# Mutational analysis of a minibinder against 3-methylmercaptopropionyl-CoA ligase

Target, 3-methylmercaptopropionyl-CoA ligase: MINASGFKVWPREVEECLYEHPAVREAAVVGAPDPYRGETVLAYVSCKPGAQVDEAALTAHCRAALAVYKCPRHIHIVDELPKTATGKIQRHALRNALRTGPNT

Starting binder: SLPALARRLDPLLERAVAEAFRRKAGRGNAPAFYRAQNALFLIHEAFIGRMERGEVRDEEAYERDFARELRRVVLQ

A model of the two together, with the target as the first chain:
Amino acid sequence: MINASGFKVWPREVEECLYEHPAVREAAVVGAPDPYRGETVLAYVSCKPGAQVDEAALTAHCRAALAVYKCPRHIHIVDELPKTATGKIQRHALRNALRTGPNT
Amino acid sequence: SLPALARRLDPLLERAVAEAFRRKAGRGNAPAFYRAQNALFLIHEAFIGRMERGEVRDEEAYERDFARELRRVVLQ
């Protein structure tokens, strides 16, 4: 559960909404620390091969299906979500992906 | 500091959402509550956005303005 300034957001509800979009292969929703909100809702999405979608289209999809406070503040489209050896999405790695800088 | 001001806004928002619930959903009008909840969220986002852009001059007045905007929605 994500707590954005007292608004309770359940990652699974947002993930299910994202999975309904035909271009979405994988979706993971996490709370990230935010100095003004406590947490903010972030989504990470990978796309099906050959699919074309941008953040604006996915945001519009969420806004049409969810109350506004549940919608991700940002949707990051990535090639591959980080996974464990057993194929489980590593949500803690996604929360840490906001730390910027080149990795060598 | 602006993050400290933002934390002072949080209990105001929480109380406004609770009061909107009592006045609307608690009296059998869930659609009105959901509209109020969305409006309260958007007011908060607008105020946070101004803080992020450094547009706050008087923190005490800003807090009072925020409370006034929330009350307007609750009482609609």
């Amino acid at each position: 559960m994500i707590n954005a300034s007292g608004f309770k957001v359940w990652p699974r509800e947002v993930e299910e909404c994202l999975y309904e979009h035909p271009a979405v292969r994988e979706a993971a929703v996490v709370g990230a620390p935010d100095p003004y909100r406590g947490e903010t809702v972030l989504a990470y999405v990978s796309c099906k091969p050959g699919a074309q979608v941008d953040e604006a289209a996915l945001t519009a999809h969420c806004r049409a299906a969810l109350a506004v406070y549940k919608c991700p503040r940002h949707i990051h489209i990535v090639d591959e979500l980080p996974k464990t050896a057993t194929g489980k999405i590593q949500r803690h790695a996604l929360r840490n992906a906001l730390r910027t800088g080149p990795n060598t | 500091s602006l993050p400290a001001l933002a934390r002072r806004l949080d209990p105001l928002l929480e109380r406004a959402v609770a009061e909107a619930f009592r006045r609307k959903a608690g009296r059998g009008n869930a659609p009105a509550f959901y509209r109020a909840q969305n409006a309260l969220f958007l007011i908060h986002e607008a105020f946070i956005g101004r803080m992020e852009r450094g547009e706050v001059r008087d923190e005490e007045a800003y807090e009072r303005d925020f409370a006034r905007e929330l009350r307007r929605v609750v009482l609609q």

All structures and binding effects described here were predicted by computation, not measured experimentally.

## Helix 2 and the target's Tyr36–Arg37 segment

Step 1 introduced P3A/E45L/I48Q. Binder Pro3 had rested on target Tyr36, Ile48 on target Tyr36 and Arg37, and Glu45 had formed salt bridges with target Arg37 and Arg73. Following these mutations, the complex showed impaired predicted binding. No reliable pose emerged. Leucine cannot pair with arginine, a plausible cost, although the mutations were not separated.

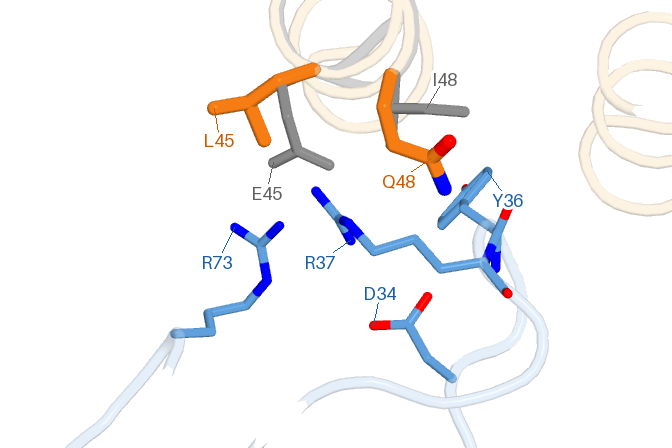
E45L and I48Q overlaid on the parent's pose near target Tyr36, Arg37 and Arg73, with old side chains gray, new ones orange and target residues blue. Throughout, dashed lines are the polar contacts of just the one model drawn; the description keeps to bonds found in a majority of the models.

Step 2 tested L2R/F41I/E52D. Binder Leu2 had grazed target Tyr36, Phe41 had packed against target Phe7, Val68 and Tyr69, and Glu52 had touched target Tyr36 and paired with Arg37, close to the like-charged Asp34. Computationally, the variant bound very unfavorably compared with the parent. Its placement was uncertain; losing an aromatic ring and shortening the acid may both have contributed.

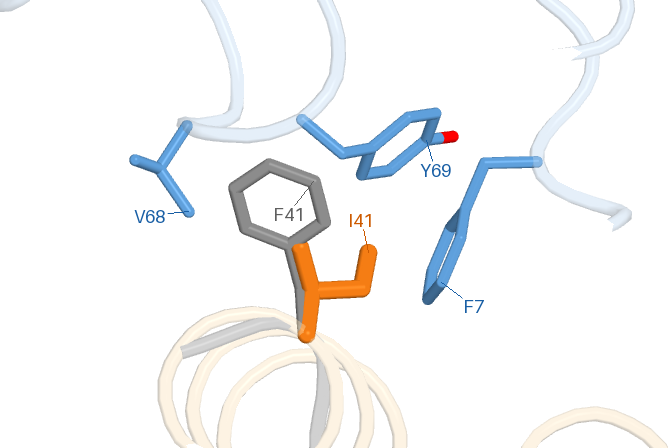
F41I overlaid on the parent's pose beside target Phe7, Val68 and Tyr69.

In step 3, Q37F/I48L/M51V replaced binder Gln37, which lay against target Phe7 and Tyr69, together with Ile48 and Met51, both on target Tyr36. The modelled complex appeared far less stable than the parent's and lacked a dependable geometry. All the new side chains were hydrophobic, suggesting that hydrophobicity without the appropriate shape was insufficient.

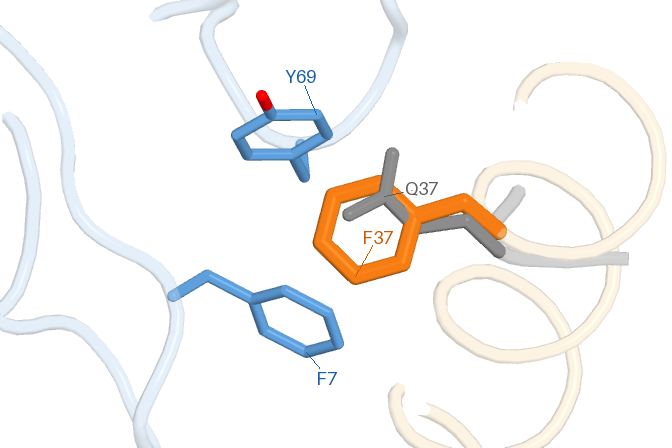
Q37F with target Phe7 and Tyr69.

## The surface around target Phe7

Step 4 combined V17I/F41I/H44S. Binder Val17 and Phe41 had both contacted target Phe7, while His44 had only brushed target Ser5. Relative to the parent, these mutations made the predicted interaction much weaker. New contacts could not be assigned, but the recurrence of F41I cast suspicion on that mutation.

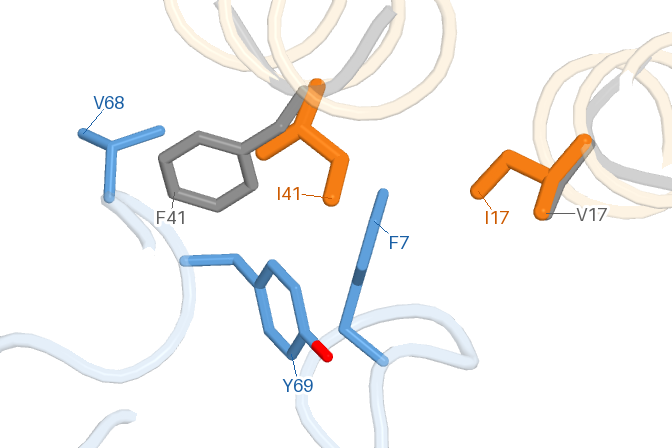
F41I and V17I overlaid on the parent's pose near target Phe7, Val68 and Tyr69.

Step 5 introduced D10N/E14K/F41H. Binder Asp10 had made marginal contact with target Ser5, Glu14 had no persistent partner, and Phe41 lay on target Phe7, Val68 and Tyr69. Following these mutations, predicted binding improved, and the variant became the parent. Asn10 settled against target Ser5, Lys14 hydrogen-bonded to the target Gly6 backbone while packing on Gly6 and Phe7, and His41 kept the former ring's partners. Elsewhere, binder Asn38 gained a hydrogen bond to the target Val68 backbone and Glu52 a salt bridge to target Arg73, while Gln37 left target Phe7. The added polar contacts probably helped, though no mutation could be credited individually.

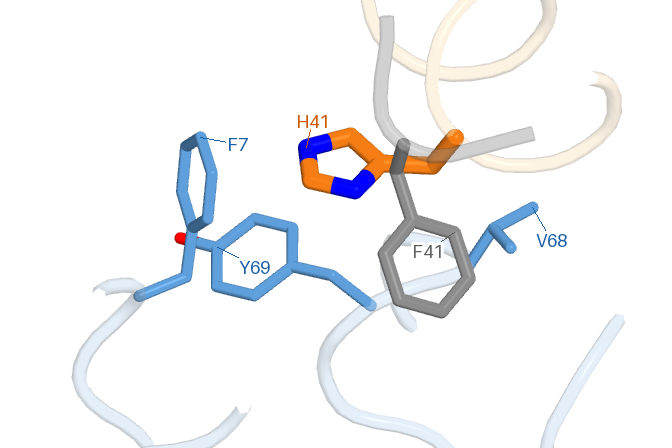
F41H with target Phe7, Val68 and Tyr69.

Step 6 changed only the binder glutamate bridging target Arg37 and Arg73. Computationally, the binder carrying E45H bound far less favorably than the parent, with no trustworthy pose. Histidine offers no negative charge, so this isolated mutation suggested that the arginines needed an acidic partner here.

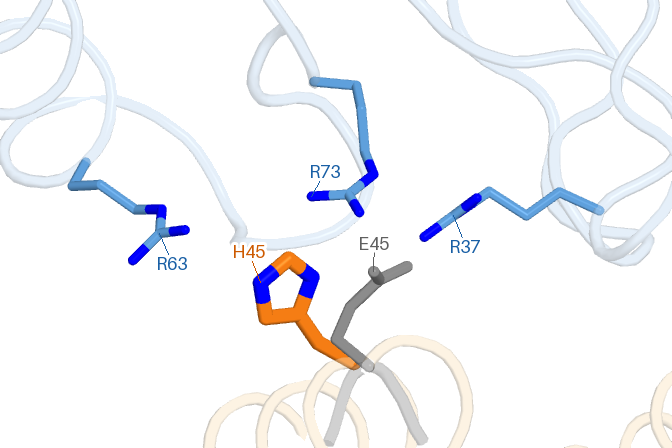
E45H with target Arg37, Arg63 and Arg73.

In step 7, K14R/H41L/E52D altered binder Lys14 at target Gly6 and Phe7, His41 at target Phe7, Val68 and Tyr69, and Glu52 at target Arg37 and Arg73. Carrying these mutations, the modelled complex appeared much less stable than the parent's and could not be positioned reliably. Two mutations conserved charge, so side-chain geometry may have mattered, as may the missing ring at position 41.

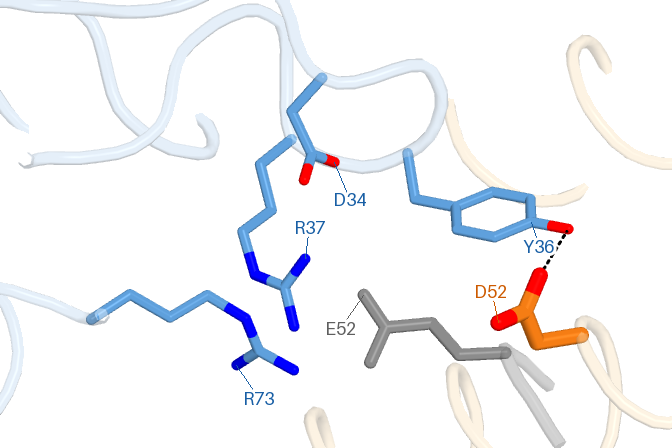
E52D with target Asp34, Tyr36, Arg37 and Arg73.

Step 8 tested K14R/E45P/M51L, replacing the binder's hydrogen-bond donor to target Gly6, its acid at target Arg37 and Arg73, and a methionine on target Tyr36. Relative to the parent, the predicted interaction was far weaker, and the binding mode was unresolved. Proline removed the charge and probably distorted helix 2, obscuring the other mutations' effects.

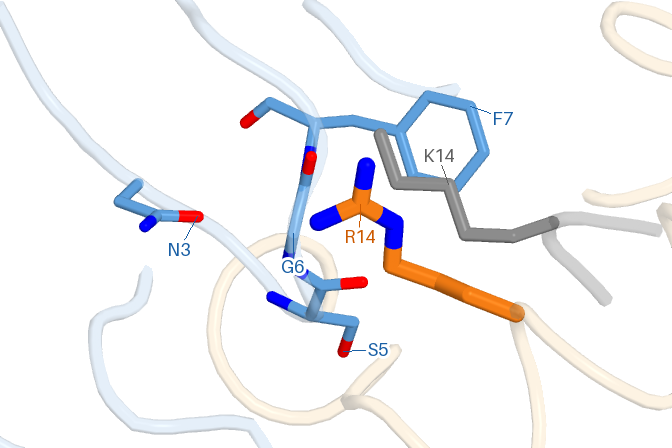
K14R overlaid on the parent's pose beside target Asn3, Ser5, Gly6 and Phe7.

Step 9 introduced P3F/K14E, at binder positions contacting target Tyr36 and the target Gly6 backbone, respectively. Following these mutations, predicted binding was severely impaired, and no credible pose was found. Glutamate cannot replace lysine as a hydrogen-bond donor, but the starting design had docked with Glu14, so the bulky Phe3 may have shared responsibility.

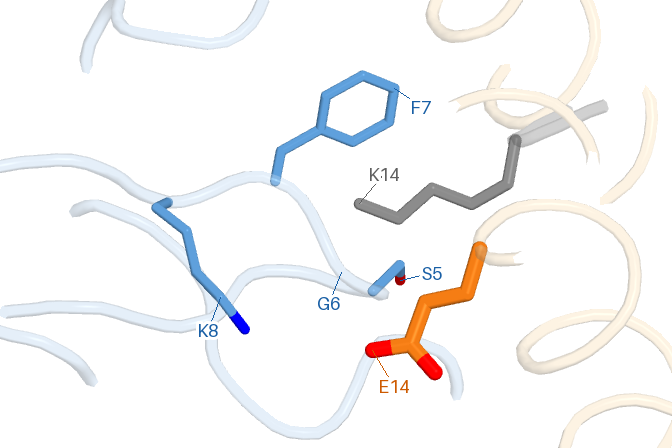
K14E with target Ser5, Gly6, Phe7 and Lys8.

Step 10 made the single mutation H41I, where the binder's imidazole had packed against target Phe7, Val68 and Tyr69. Computationally, this binder bound very unfavorably compared with the parent. Ile41 reached the same residues, so contact identity did not explain the loss. A flat ring, whether phenylalanine or histidine, probably fitted this surface better than a branched aliphatic chain.

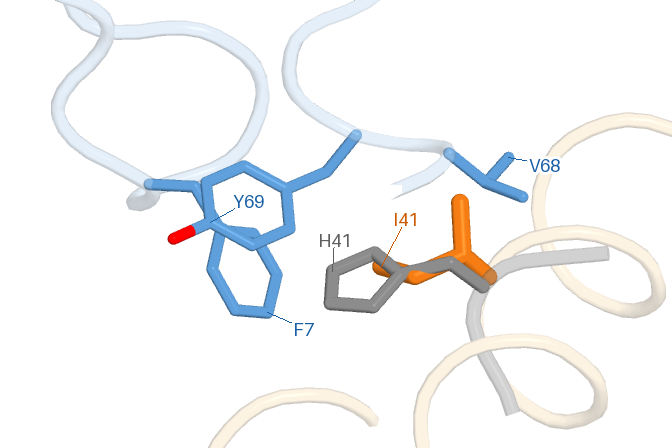
H41I with target Phe7, Val68 and Tyr69.

## Target Val68, Tyr69 and the Ser5–Gly6 loop

In step 11, L42E/D58S/E69S replaced binder Leu42, which touched target Val68, and two acids without steady target contacts. The modelled complex appeared about as stable as the parent's, and the parent was retained. Glu42 stayed on target Val68 and added a salt bridge to target Arg63, while neither serine engaged the target. The cost of desolvating the new ion pair may have offset its benefit.

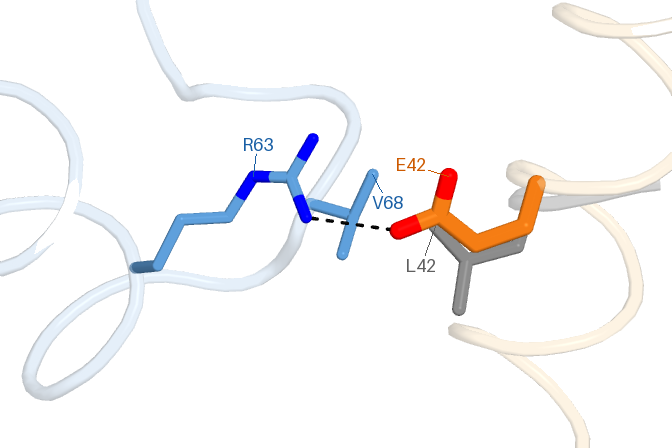
L42E with target Arg63 and Val68.

Step 12 combined N10H/L42Y/E45A. Binder Asn10 had contacted target Ser5, Leu42 target Val68, and Glu45 target Arg37 and Arg73. Relative to the parent, these mutations made the predicted interaction much weaker, leaving the pose undefined. Loss of the acid was a likely cause, although either new ring could also have interfered.

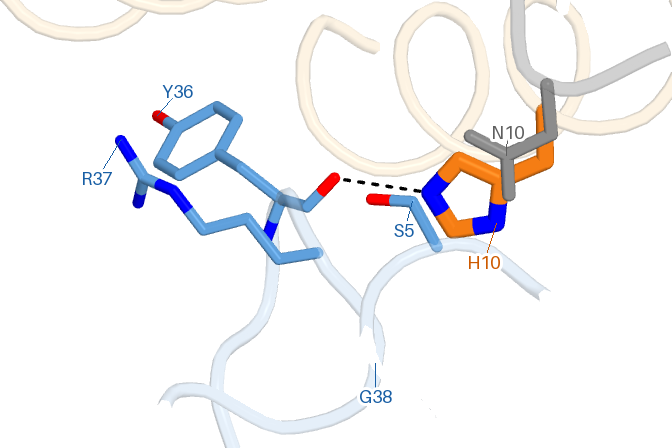
N10H with target Ser5, Tyr36, Arg37 and Gly38.

Step 13 introduced A6G/K14G; binder Ala6 had packed on target Tyr36, and Lys14 had engaged target Gly6 and Phe7. Following these mutations, predicted binding was greatly impaired. The glycines made only glancing contact with target Tyr36 and Phe7, respectively, and binder Pro3 lost Tyr36, although binder Asn10 gained a hydrogen bond to that residue's backbone. Reduced packing, loss of the lysine's hydrogen bond and a more flexible helix 1 probably outweighed this gain.

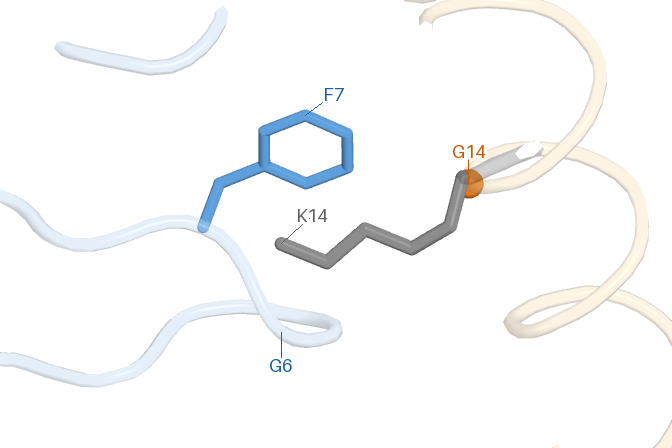
K14G with target Gly6 and Phe7.

Step 14 applied Q37R to the binder glutamine lying against target Tyr69. Computationally, the variant bound favorably compared with the parent and replaced it. Binder Arg37 still packed on target Tyr69, while binder Pro3 lost its contact with target Tyr36. No new partner accounted for the gain, but a long, cationic side chain may complement the tyrosine ring better.

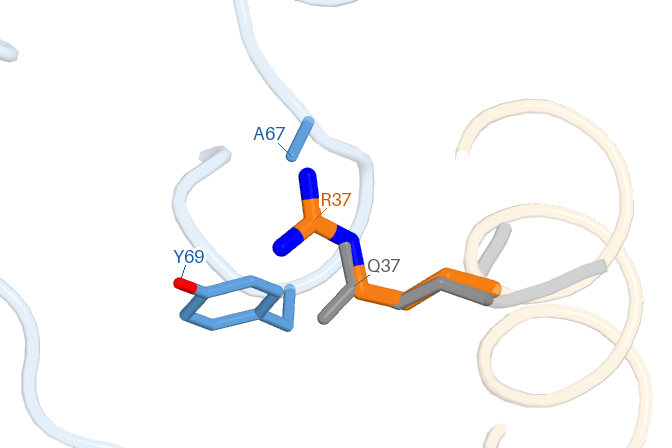
Q37R with target Ala67 and Tyr69.

## Target Tyr36 and the binder scaffold

In step 15, L2D/L13F/E45V altered binder Leu2 on target Tyr36, Leu13 on target Phe7, and the Glu45 salt bridges. Carrying these mutations, the modelled complex appeared far less stable than the parent's, with no settled orientation. This again fitted a need for Glu45 and revealed little about the helix 1 mutations.

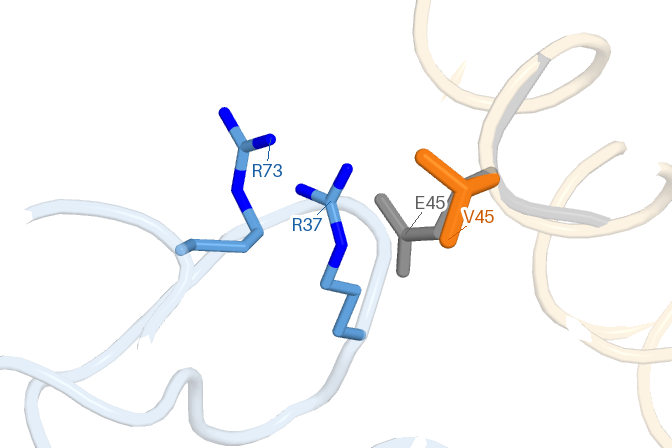
E45V overlaid on the parent's pose beside target Arg37 and Arg73.

Step 16 tested P11A/Y62F, in binder helices 1 and 3; neither original residue had consistently touched the target. Relative to the parent, these mutations made the predicted interaction stronger, and both were carried forward. The new residues also stayed off the target, but binder Asn10 gained a hydrogen bond to the target Tyr36 backbone. Removing the neighboring proline may have regularized helix 1, although an effect of Phe62 could not be excluded.

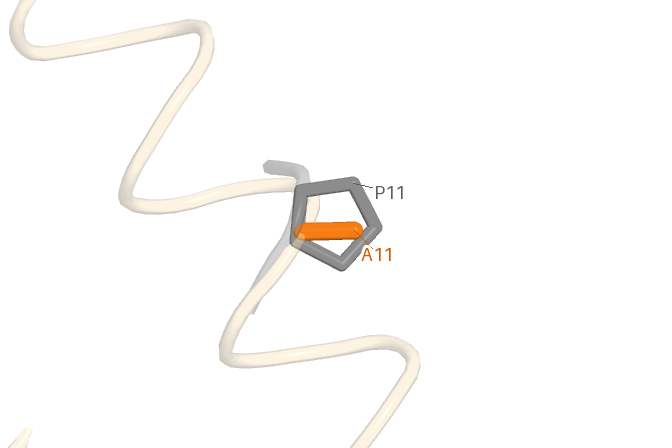
P11A, with no target residue near enough to be shown.

Step 17 introduced L2M/N38I/E52K. Binder Leu2 had contacted target Tyr36, Asn38 had hydrogen-bonded to the target Val68 backbone, and Glu52 had paired with target Arg37 and Arg73. Following these mutations, predicted binding was sharply impaired, and no pose could be trusted. Isoleucine's side chain cannot hydrogen-bond, and repulsion between lysine and the arginines probably outweighed any attraction to target Asp34.

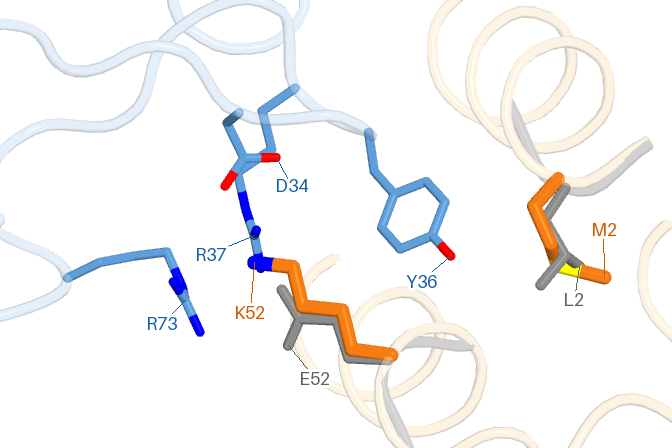
E52K and L2M overlaid on the parent's pose near target Asp34, Tyr36, Arg37 and Arg73.

Step 18 combined I43V/M51I/R71L; of the original binder residues, only Met51 had steadily touched the target, at Tyr36. Computationally, the variant bound comparably to the parent, which was kept. Ile51 preserved that packing and binder Pro3 returned to target Tyr36, suggesting some tolerance for a different hydrophobic side chain at position 51.

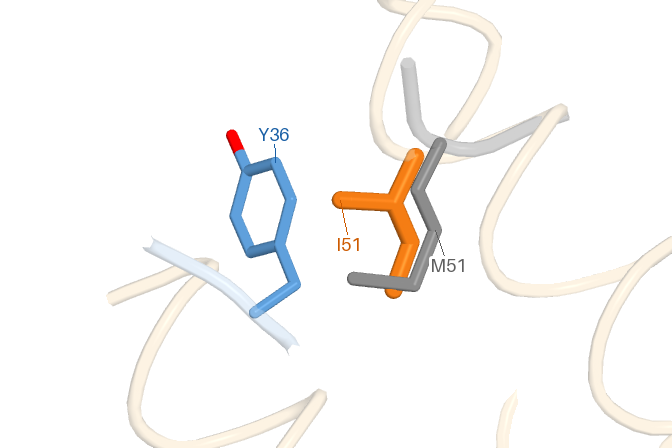
M51I with target Tyr36.

In step 19, A6I/E45P/E52D replaced binder Ala6 on target Tyr36 and both glutamates facing target Arg37 and Arg73. The modelled complex appeared much less stable than the parent's and had no well-defined arrangement. Removing one acid, shortening the other and placing proline within a helix probably undermined the charge pairing, while Ile6 may have crowded the tyrosine.

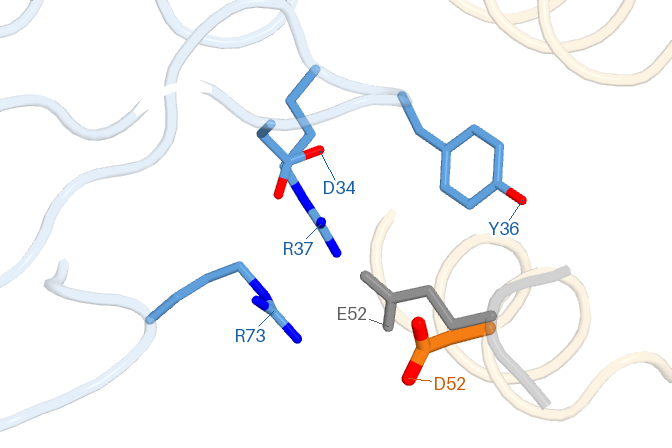
E52D overlaid on the parent's pose near target Asp34, Tyr36, Arg37 and Arg73.

## The final interface

The best design arose in step 16 and carried D10N/P11A/E14K/Q37R/F41H/Y62F. Its interface was modelled with confidence, and its predicted binding was far better than that of the starting design.

Final binder: SLPALARRLNALLKRAVAEAFRRKAGRGNAPAFYRARNALHLIHEAFIGRMERGEVRDEEAFERDFARELRRVVLQ

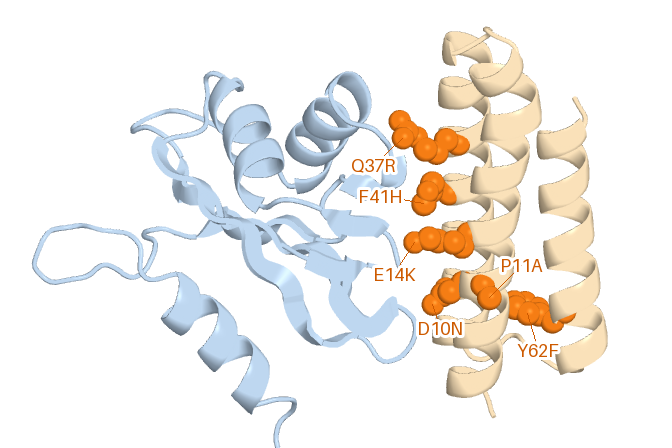
The final complex, with the target pale blue, the binder pale orange and side chains differing from the start shown as orange spheres.

The predictions favored binder glutamates at positions 45 and 52 opposite target Arg37 and Arg73, with isolated evidence only for Glu45. They also favored a flat ring at binder position 41 against target Phe7, Val68 and Tyr69, and arginine over glutamine at binder position 37 on target Tyr69. Binder Asn10, Lys14 and Asn38 supplied hydrogen bonds to the target backbone at Tyr36, Gly6 and Val68, respectively. Nonpolar binder side chains covered target Tyr36 (Leu2, Ala6, Ile48 and Met51), Phe7 (Leu13 and Val17) and Val68 (Leu42), with some latitude at positions 42 and 51.

The clearest changes to avoid were loss of the acid at binder position 45 and isoleucine at position 41. On evidence from combined mutations only, the predictions also disfavored shortening or reversing the charge of binder Glu52, replacing Lys14, and introducing glycine or proline into the contacting helices.